Researcher: A histidine stands out at this site, just where a long, leucine-rich stretch of the target turns into a helix. The target is a UspA-family nucleotide-binding universal stress protein from Primorskyibacter flagellatus, and the binder is a helical miniprotein.

Target: MFTNILVAVDGSEHSRRAVRYASDVAEKYKASLHIVHAPQIEIETLSLGSGSLGVLPTHERIEALGRPVMEKALAWAKDAGHEAEATSILTGDTTESILGYAEQNGVDLIVSGSRGLGNLRGLLQGSISQKLTAHSSCPVLTVR

Starting binder: SEIVRLAEELFRQFPDSEDVRRIVEAVMEAAKGGAGAEDYAARAIELLQRFMARNAGKLSERSRKLLDKLLLQAVDLGKELQRRREAAEANQ

Here is the predicted structure of the unmutated complex.
Amino acid sequence: MFTNILVAVDGSEHSRRAVRYASDVAEKYKASLHIVHAPQIEIETLSLGSGSLGVLPTHERIEALGRPVMEKALAWAKDAGHEAEATSILTGDTTESILGYAEQNGVDLIVSGSRGLGNLRGLLQGSISQKLTAHSSCPVLTVR
Amino acid sequence: SEIVRLAEELFRQFPDSEDVRRIVEAVMEAAKGGAGAEDYAARAIELLQRFMARNAGKLSERSRKLLDKLLLQAVDLGKELQRRREAAEANQ
């Protein structure tokens, strides 16, 4: 049924469980597993001369921010018995970049945690998982 | 200077790009350090980021590293020019 499975991670416990389920499904279907992470970035405001502008981090900095999360996710997948076929540290809007990657790579199942880092206690589902479910053209498995 | 070297290398990689020509011109004016240099540095940063965004996914790894370095150098130059102007104003 599935051939290319994507799991979106942020380093939280919910994403650890998401990786475990995604790995199990990938093993059962002999599917490729893609692990993606969109790091949170900070824009520096710089005042020069008569104006101000926002400065985005370099690509190198964005990769460095995401590397610890990706290393954890790779370890979680290996522990679950199915190593990732591909990994990507995404840039730009989290939902748009995940969905774009999924489309470009023929992903036919997206797996995500129901909540991410910093979500309020008591919320049933975080904003990213809600947006993925609402806008994805393929099935989304949300792991609580 | 390192920023001038990087700007020249960028021009060599994209000799037909009007966007790159404008980036290089802004960098060179900012590097001169005269009147308006901070505005030229701001312009260079803005143009660099726009070029990188427009060409995301089309750039080789080598070009991406060059642009990252040039952006950092342009930001550093702008901050140094600001510090020099503020120091000069404090001594009036």

Modeller: That is target H59. The structures and binding effects discussed here are all computed, not measured. Each candidate carries swaps in the binder and is compared with the incumbent, the best design so far.

Researcher: Take I45K. In the binder's third helix, I45 rests against target L53.

Modeller: The candidate is expected to be a far weaker binder, and no reliable bound arrangement emerges. A charge is probably hard to accommodate against that leucine.

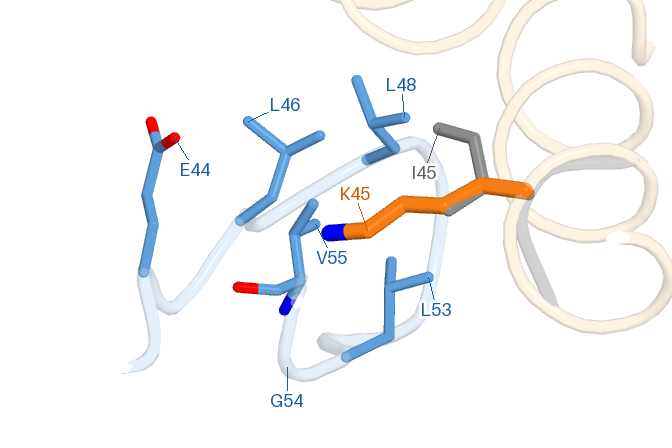
I45K laid onto the earlier design's pose near target L46, L48, L53 and V55, with the old side chain gray, the new one orange and the target blue. Only one of the repeated predictions is pictured each time, with dashes for its possible hydrogen bonds; some don't hold up in repeat predictions, and the text doesn't count them.

Researcher: What about R64K, in the fourth helix? The arginine lies against target H59.

Modeller: This one is expected to be a stronger binder and becomes the incumbent. Lysine keeps the contact, and binder M52 now reaches H59 too. The smaller charged group may let the histidine settle in more closely.

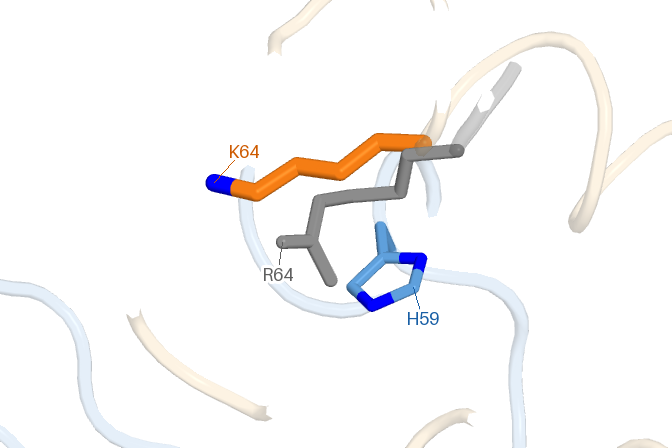
R64K beside target H59.

Researcher: And L59P? This loop leucine only grazes target H59.

Modeller: A weaker binder is expected, so leucine stays. Proline makes no lasting target contact, and its rigid backbone may distort the loop leading into the fourth helix.

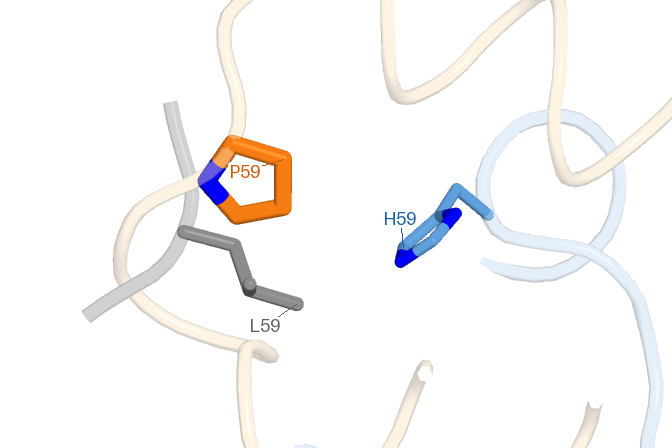
L59P near target H59.

Researcher: D39F changes a third-helix aspartate that hydrogen-bonds to target S50, including its backbone.

Modeller: It is expected to be a weaker binder and is dropped. Phenylalanine cannot make those bonds and finds no steady contact instead. This glycine- and serine-rich loop seems to suit a polar partner.

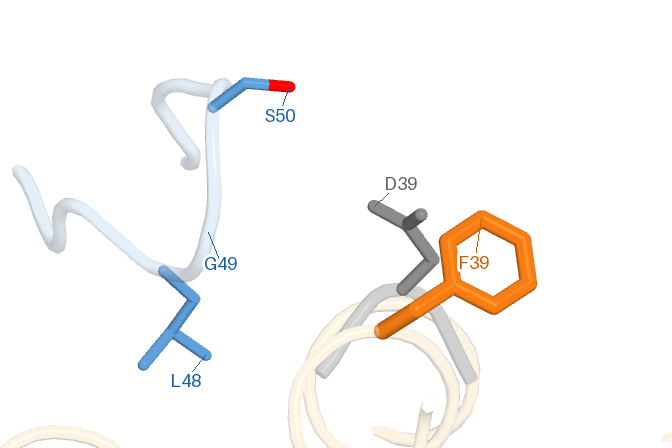
D39F with target L48, G49 and S50.

Researcher: How does D68N fare? D68, in the fourth helix, touches target T58 and H59, hydrogen-bonding to H59 and to the backbone at H59 and E60.

Modeller: Expect a far weaker binder, with no dependable placement on the target. Backbone NH groups are exposed at the start of a helix, and a carboxylate caps them well. Asparagine has a similar shape but lacks the charge, which probably matters here.

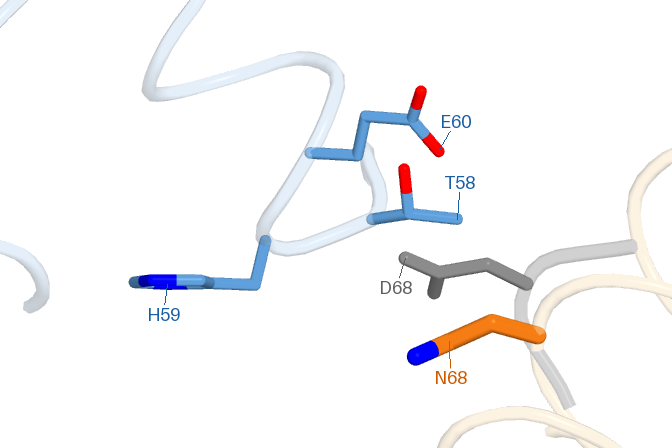
D68N with target T58, H59 and E60.

Researcher: One turn along is L72K, where leucine sits against target T58.

Modeller: The candidate is expected to be a much weaker binder. Lysine loses that contact, and binder E38 loses its contact with target L48. Covering the threonine apparently calls for a nonpolar side chain.

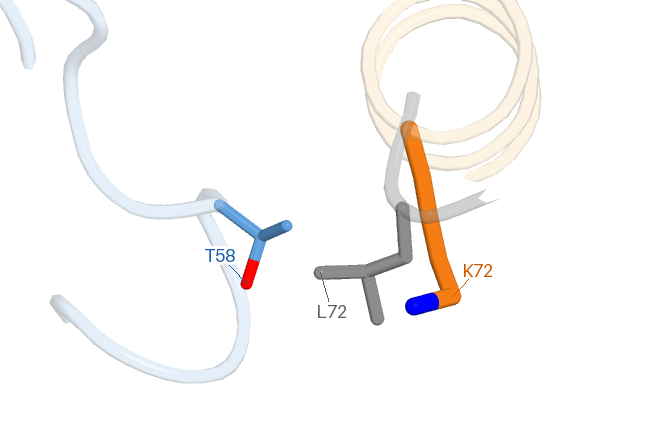
L72K beside target T58.

Researcher: Consider A56Q with G57F, at the end of the third helix. A56 brushes target T91, while G57 has no steady partner.

Modeller: Together they are expected to make a stronger binder, and both enter the incumbent. Q56 lies against T91 and hydrogen-bonds to it, backbone included. F57 spreads over target L90, G100, Y101 and Q104, where the glycine plausibly leaves room for a ring. Either swap could contribute.

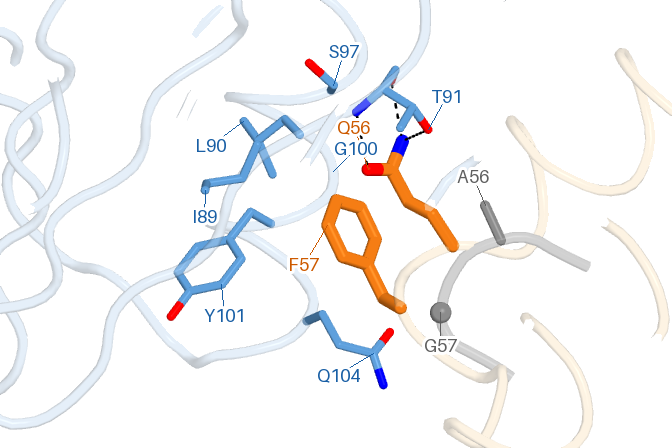
A56Q and G57F with target L90, T91, G100, Y101 and Q104.

Researcher: R62E reverses a charge in the fourth helix, at a position with no regular target contact.

Modeller: It is expected to be a comparable binder, and the incumbent stands. Glutamate also stays clear of the target, which probably explains the indifference.

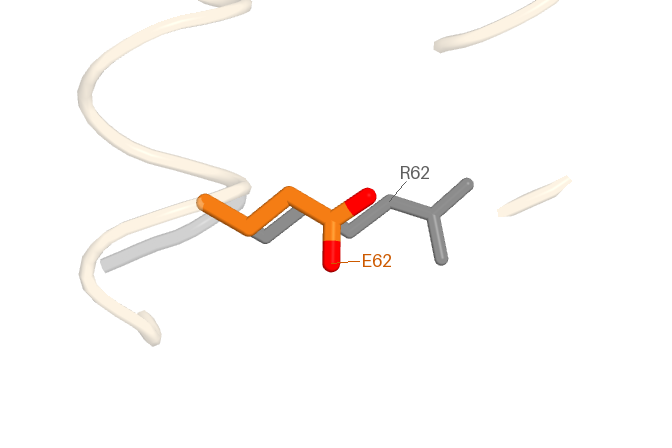
R62E, with no target residue close enough to draw.

Researcher: What of A41V with D68Y? A41 just reaches target L48. D68 holds the T58 to E60 stretch, though close to E60's like charge.

Modeller: A far weaker binder is expected, without a trustworthy bound structure. Tyrosine removes the charge repulsion but also the proposed helix cap. That fits D68N, although valine may share the blame.

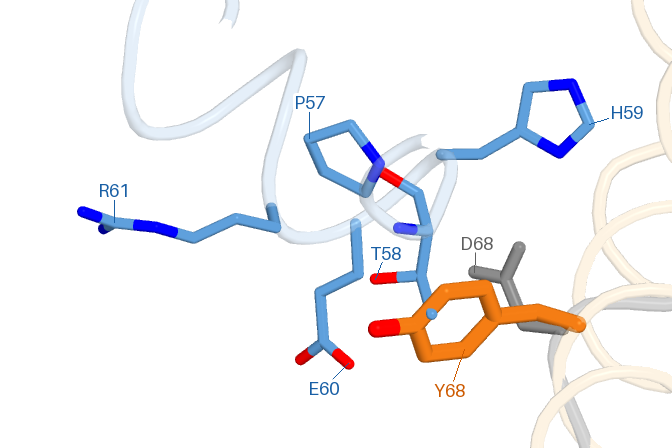
D68Y laid onto the earlier design's pose near target T58, H59 and E60.

Researcher: Now E38Q and Q49T, both in the third helix. E38 touches target L48 and G49 and bonds to the G49 backbone. Q49 hydrogen-bonds to the backbone of target G54 and L56 and lies against V55 and L56.

Modeller: The pair is expected to give a weaker binder and is discarded. Q38 keeps the G49 bond, while T49 retains only contact with L56, probably being too short to bridge the backbone. Binder I45 gains target V55, but binder D39, Q56 and Q82 each lose a hydrogen bond.

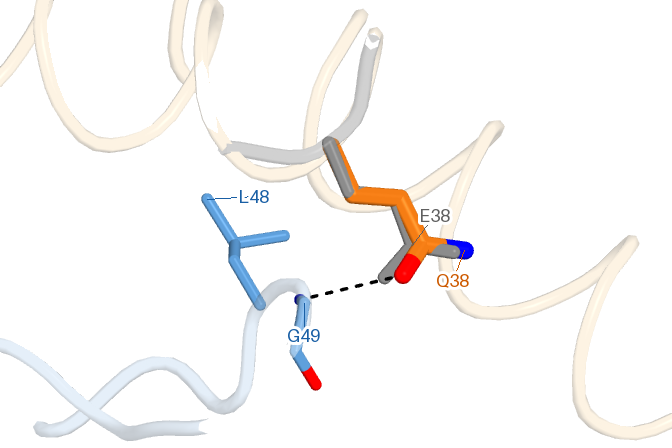
E38Q with target L48 and G49.

Researcher: Take E8R in the first helix with K58R in the third. Neither original residue consistently touches the target.

Modeller: This is expected to be about as strong a binder as the incumbent, which stays. R8 remains away and R58 only skims target Q104, so the interface hardly changes.

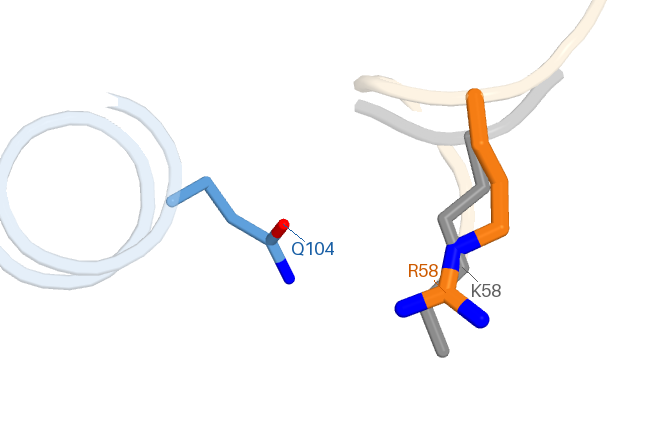
K58R near target Q104.

Researcher: And I45V with Q82W? I45 meets target L53, and Q82, in the fourth helix, bonds to the backbone of target S47.

Modeller: They are expected to yield a weaker binder, so neither is kept. Valine still meets L53, and tryptophan leans on S47 without the bond. Binder D39 gains contact with target G49, but E38 loses its G49 bond and L48 contact. Lost hydrogen bonds and a smaller nonpolar side chain could both count.

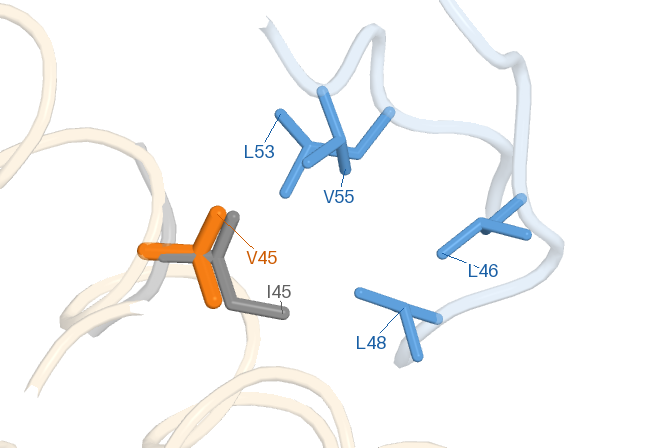
I45V with target L46, L48, L53 and V55.

Researcher: L59I returns to the binder's loop, where leucine now has no steady target contact.

Modeller: An equally strong binder is expected, roughly, and leucine remains. Isoleucine makes no lasting contact either. That tolerance suggests proline's problem lies in its backbone.

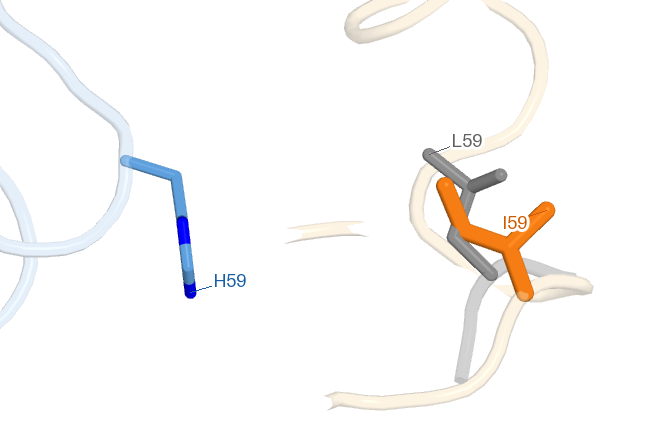
L59I near target H59.

Researcher: How about A53L with Q82K? A53, in the third helix, lightly touches target T91, and Q82 bonds to the target S47 backbone.

Modeller: This candidate is expected to be a stronger binder and takes over as incumbent. Binder L53 fills in against target L56 and T91. K82 keeps the S47 bond and adds contact with target L48. The extra nonpolar contact may outweigh Q56 losing one bond to T91, though the swaps cannot be credited separately.

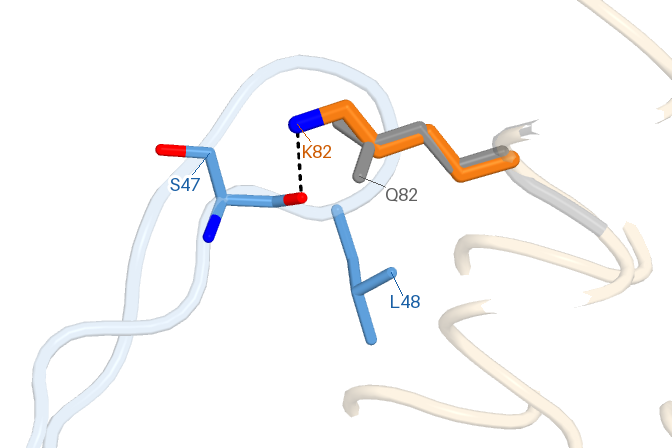
Q82K with target S47 and L48.

Researcher: Consider Q49S with F57S. Q49 bridges the target's G54 to L56 backbone, and F57 covers target L90, S97, G100, Y101 and Q104.

Modeller: Expect a weaker binder, leaving the incumbent in place. S49 hardly reaches L56, and S57 only skims L90, Y101 and Q104. Binder Q56 and K58 pick up contacts with L90 and Q104 respectively, apparently too little to compensate.

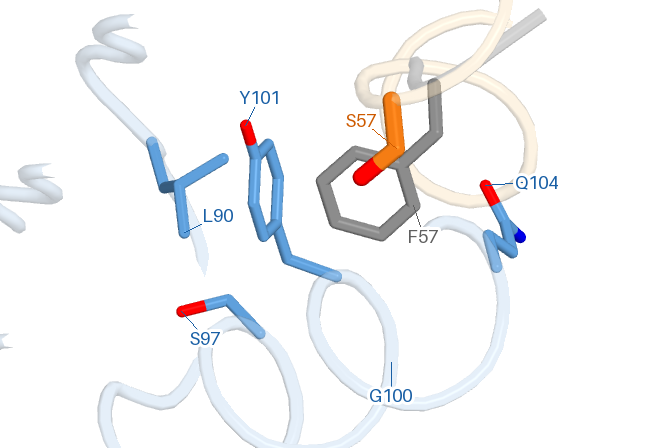
F57S with target L90, S97, G100, Y101 and Q104.

Researcher: What about A42I with Q49W? A42, in the third helix, sits against target L48, and Q49 has its bonds to target G54 and L56.

Modeller: The result is expected to be a far weaker binder. I42 touches target L48 and G51 through L53. W49 keeps the L56 bond and reaches target P57, but gives up G54 and V55, while binder L53 loses target L56. The added bulk may push this stretch out of place.

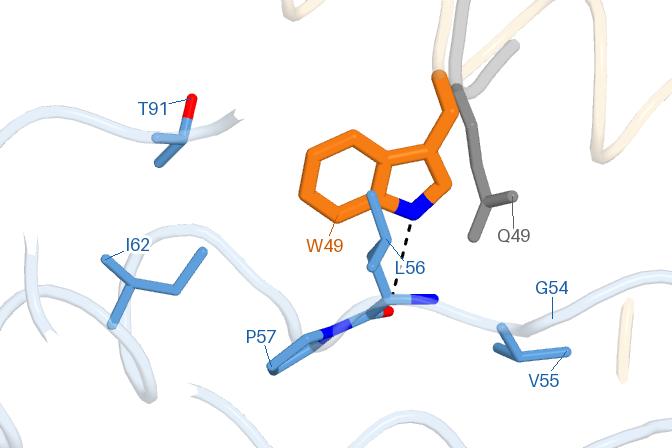
Q49W with target G54, V55, L56 and P57.

Researcher: And E38M with Q49L? E38 bonds to the target G49 backbone, and Q49 to that of G54 and L56.

Modeller: This too is expected to be a much weaker binder and is set aside. M38 touches target L48 and G49, and L49 touches target L56, but neither side chain can hydrogen-bond, which is the likely cost. Binder E61 also comes near the like-charged target E63.

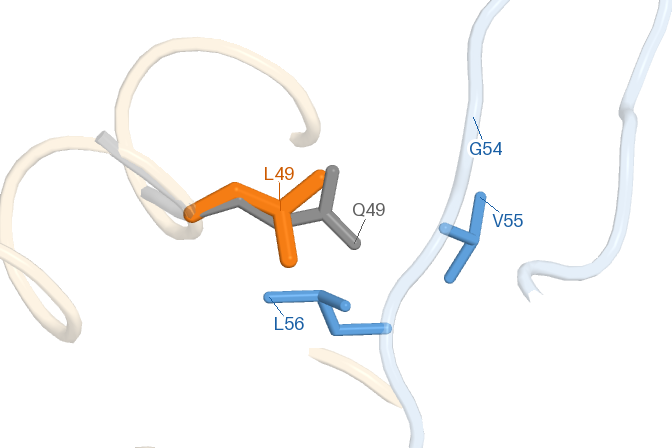
Q49L with target G54, V55 and L56.

Researcher: Which design comes out best?

Modeller: The one carrying A53L, A56Q, G57F, R64K and Q82K. It is expected to be a far stronger binder than the start, with a confidently predicted interface.

Final binder: SEIVRLAEELFRQFPDSEDVRRIVEAVMEAAKGGAGAEDYAARAIELLQRFMLRNQFKLSERSKKLLDKLLLQAVDLGKELKRRREAAEANQ

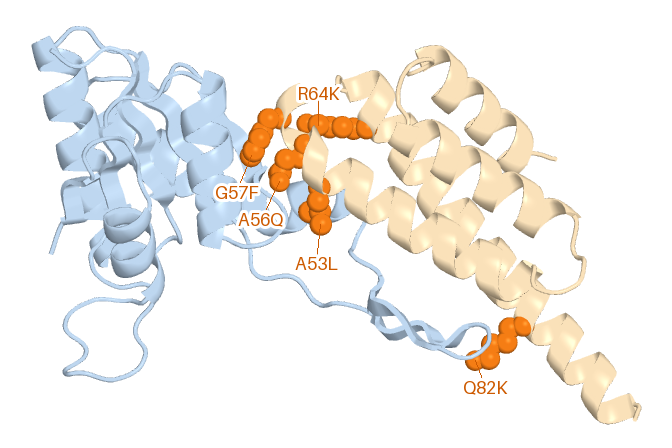
The whole final complex, with the target pale blue, the binder pale orange and side chains that differ from the start as orange spheres.

Researcher: So what does this target want from a binder?

Modeller: The predictions favor polar side chains that meet its exposed backbone: binder D68 at the start of the H59 helix, Q49 at target G54 and L56, E38 at G49, Q56 at T91 and K82 at S47. Every candidate replacing Q49 is predicted to be weaker, though each also carries another swap.

Between those anchors, they favor nonpolar contact: binder A42 on target L48, I45 on target L53, L72 on T58, V75 on V55, and binder L53 on target L56 and T91. An aromatic ring at binder 57 suits the patch around target G100 and Y101. Lysine is preferred to arginine at binder 64, beside H59, and binder K79 forms a salt bridge with target E44.

They argue against lysine at binder 45 or 72, proline at 59, phenylalanine at 39, removing the charge at 68, and trading backbone hydrogen bonds for bulk.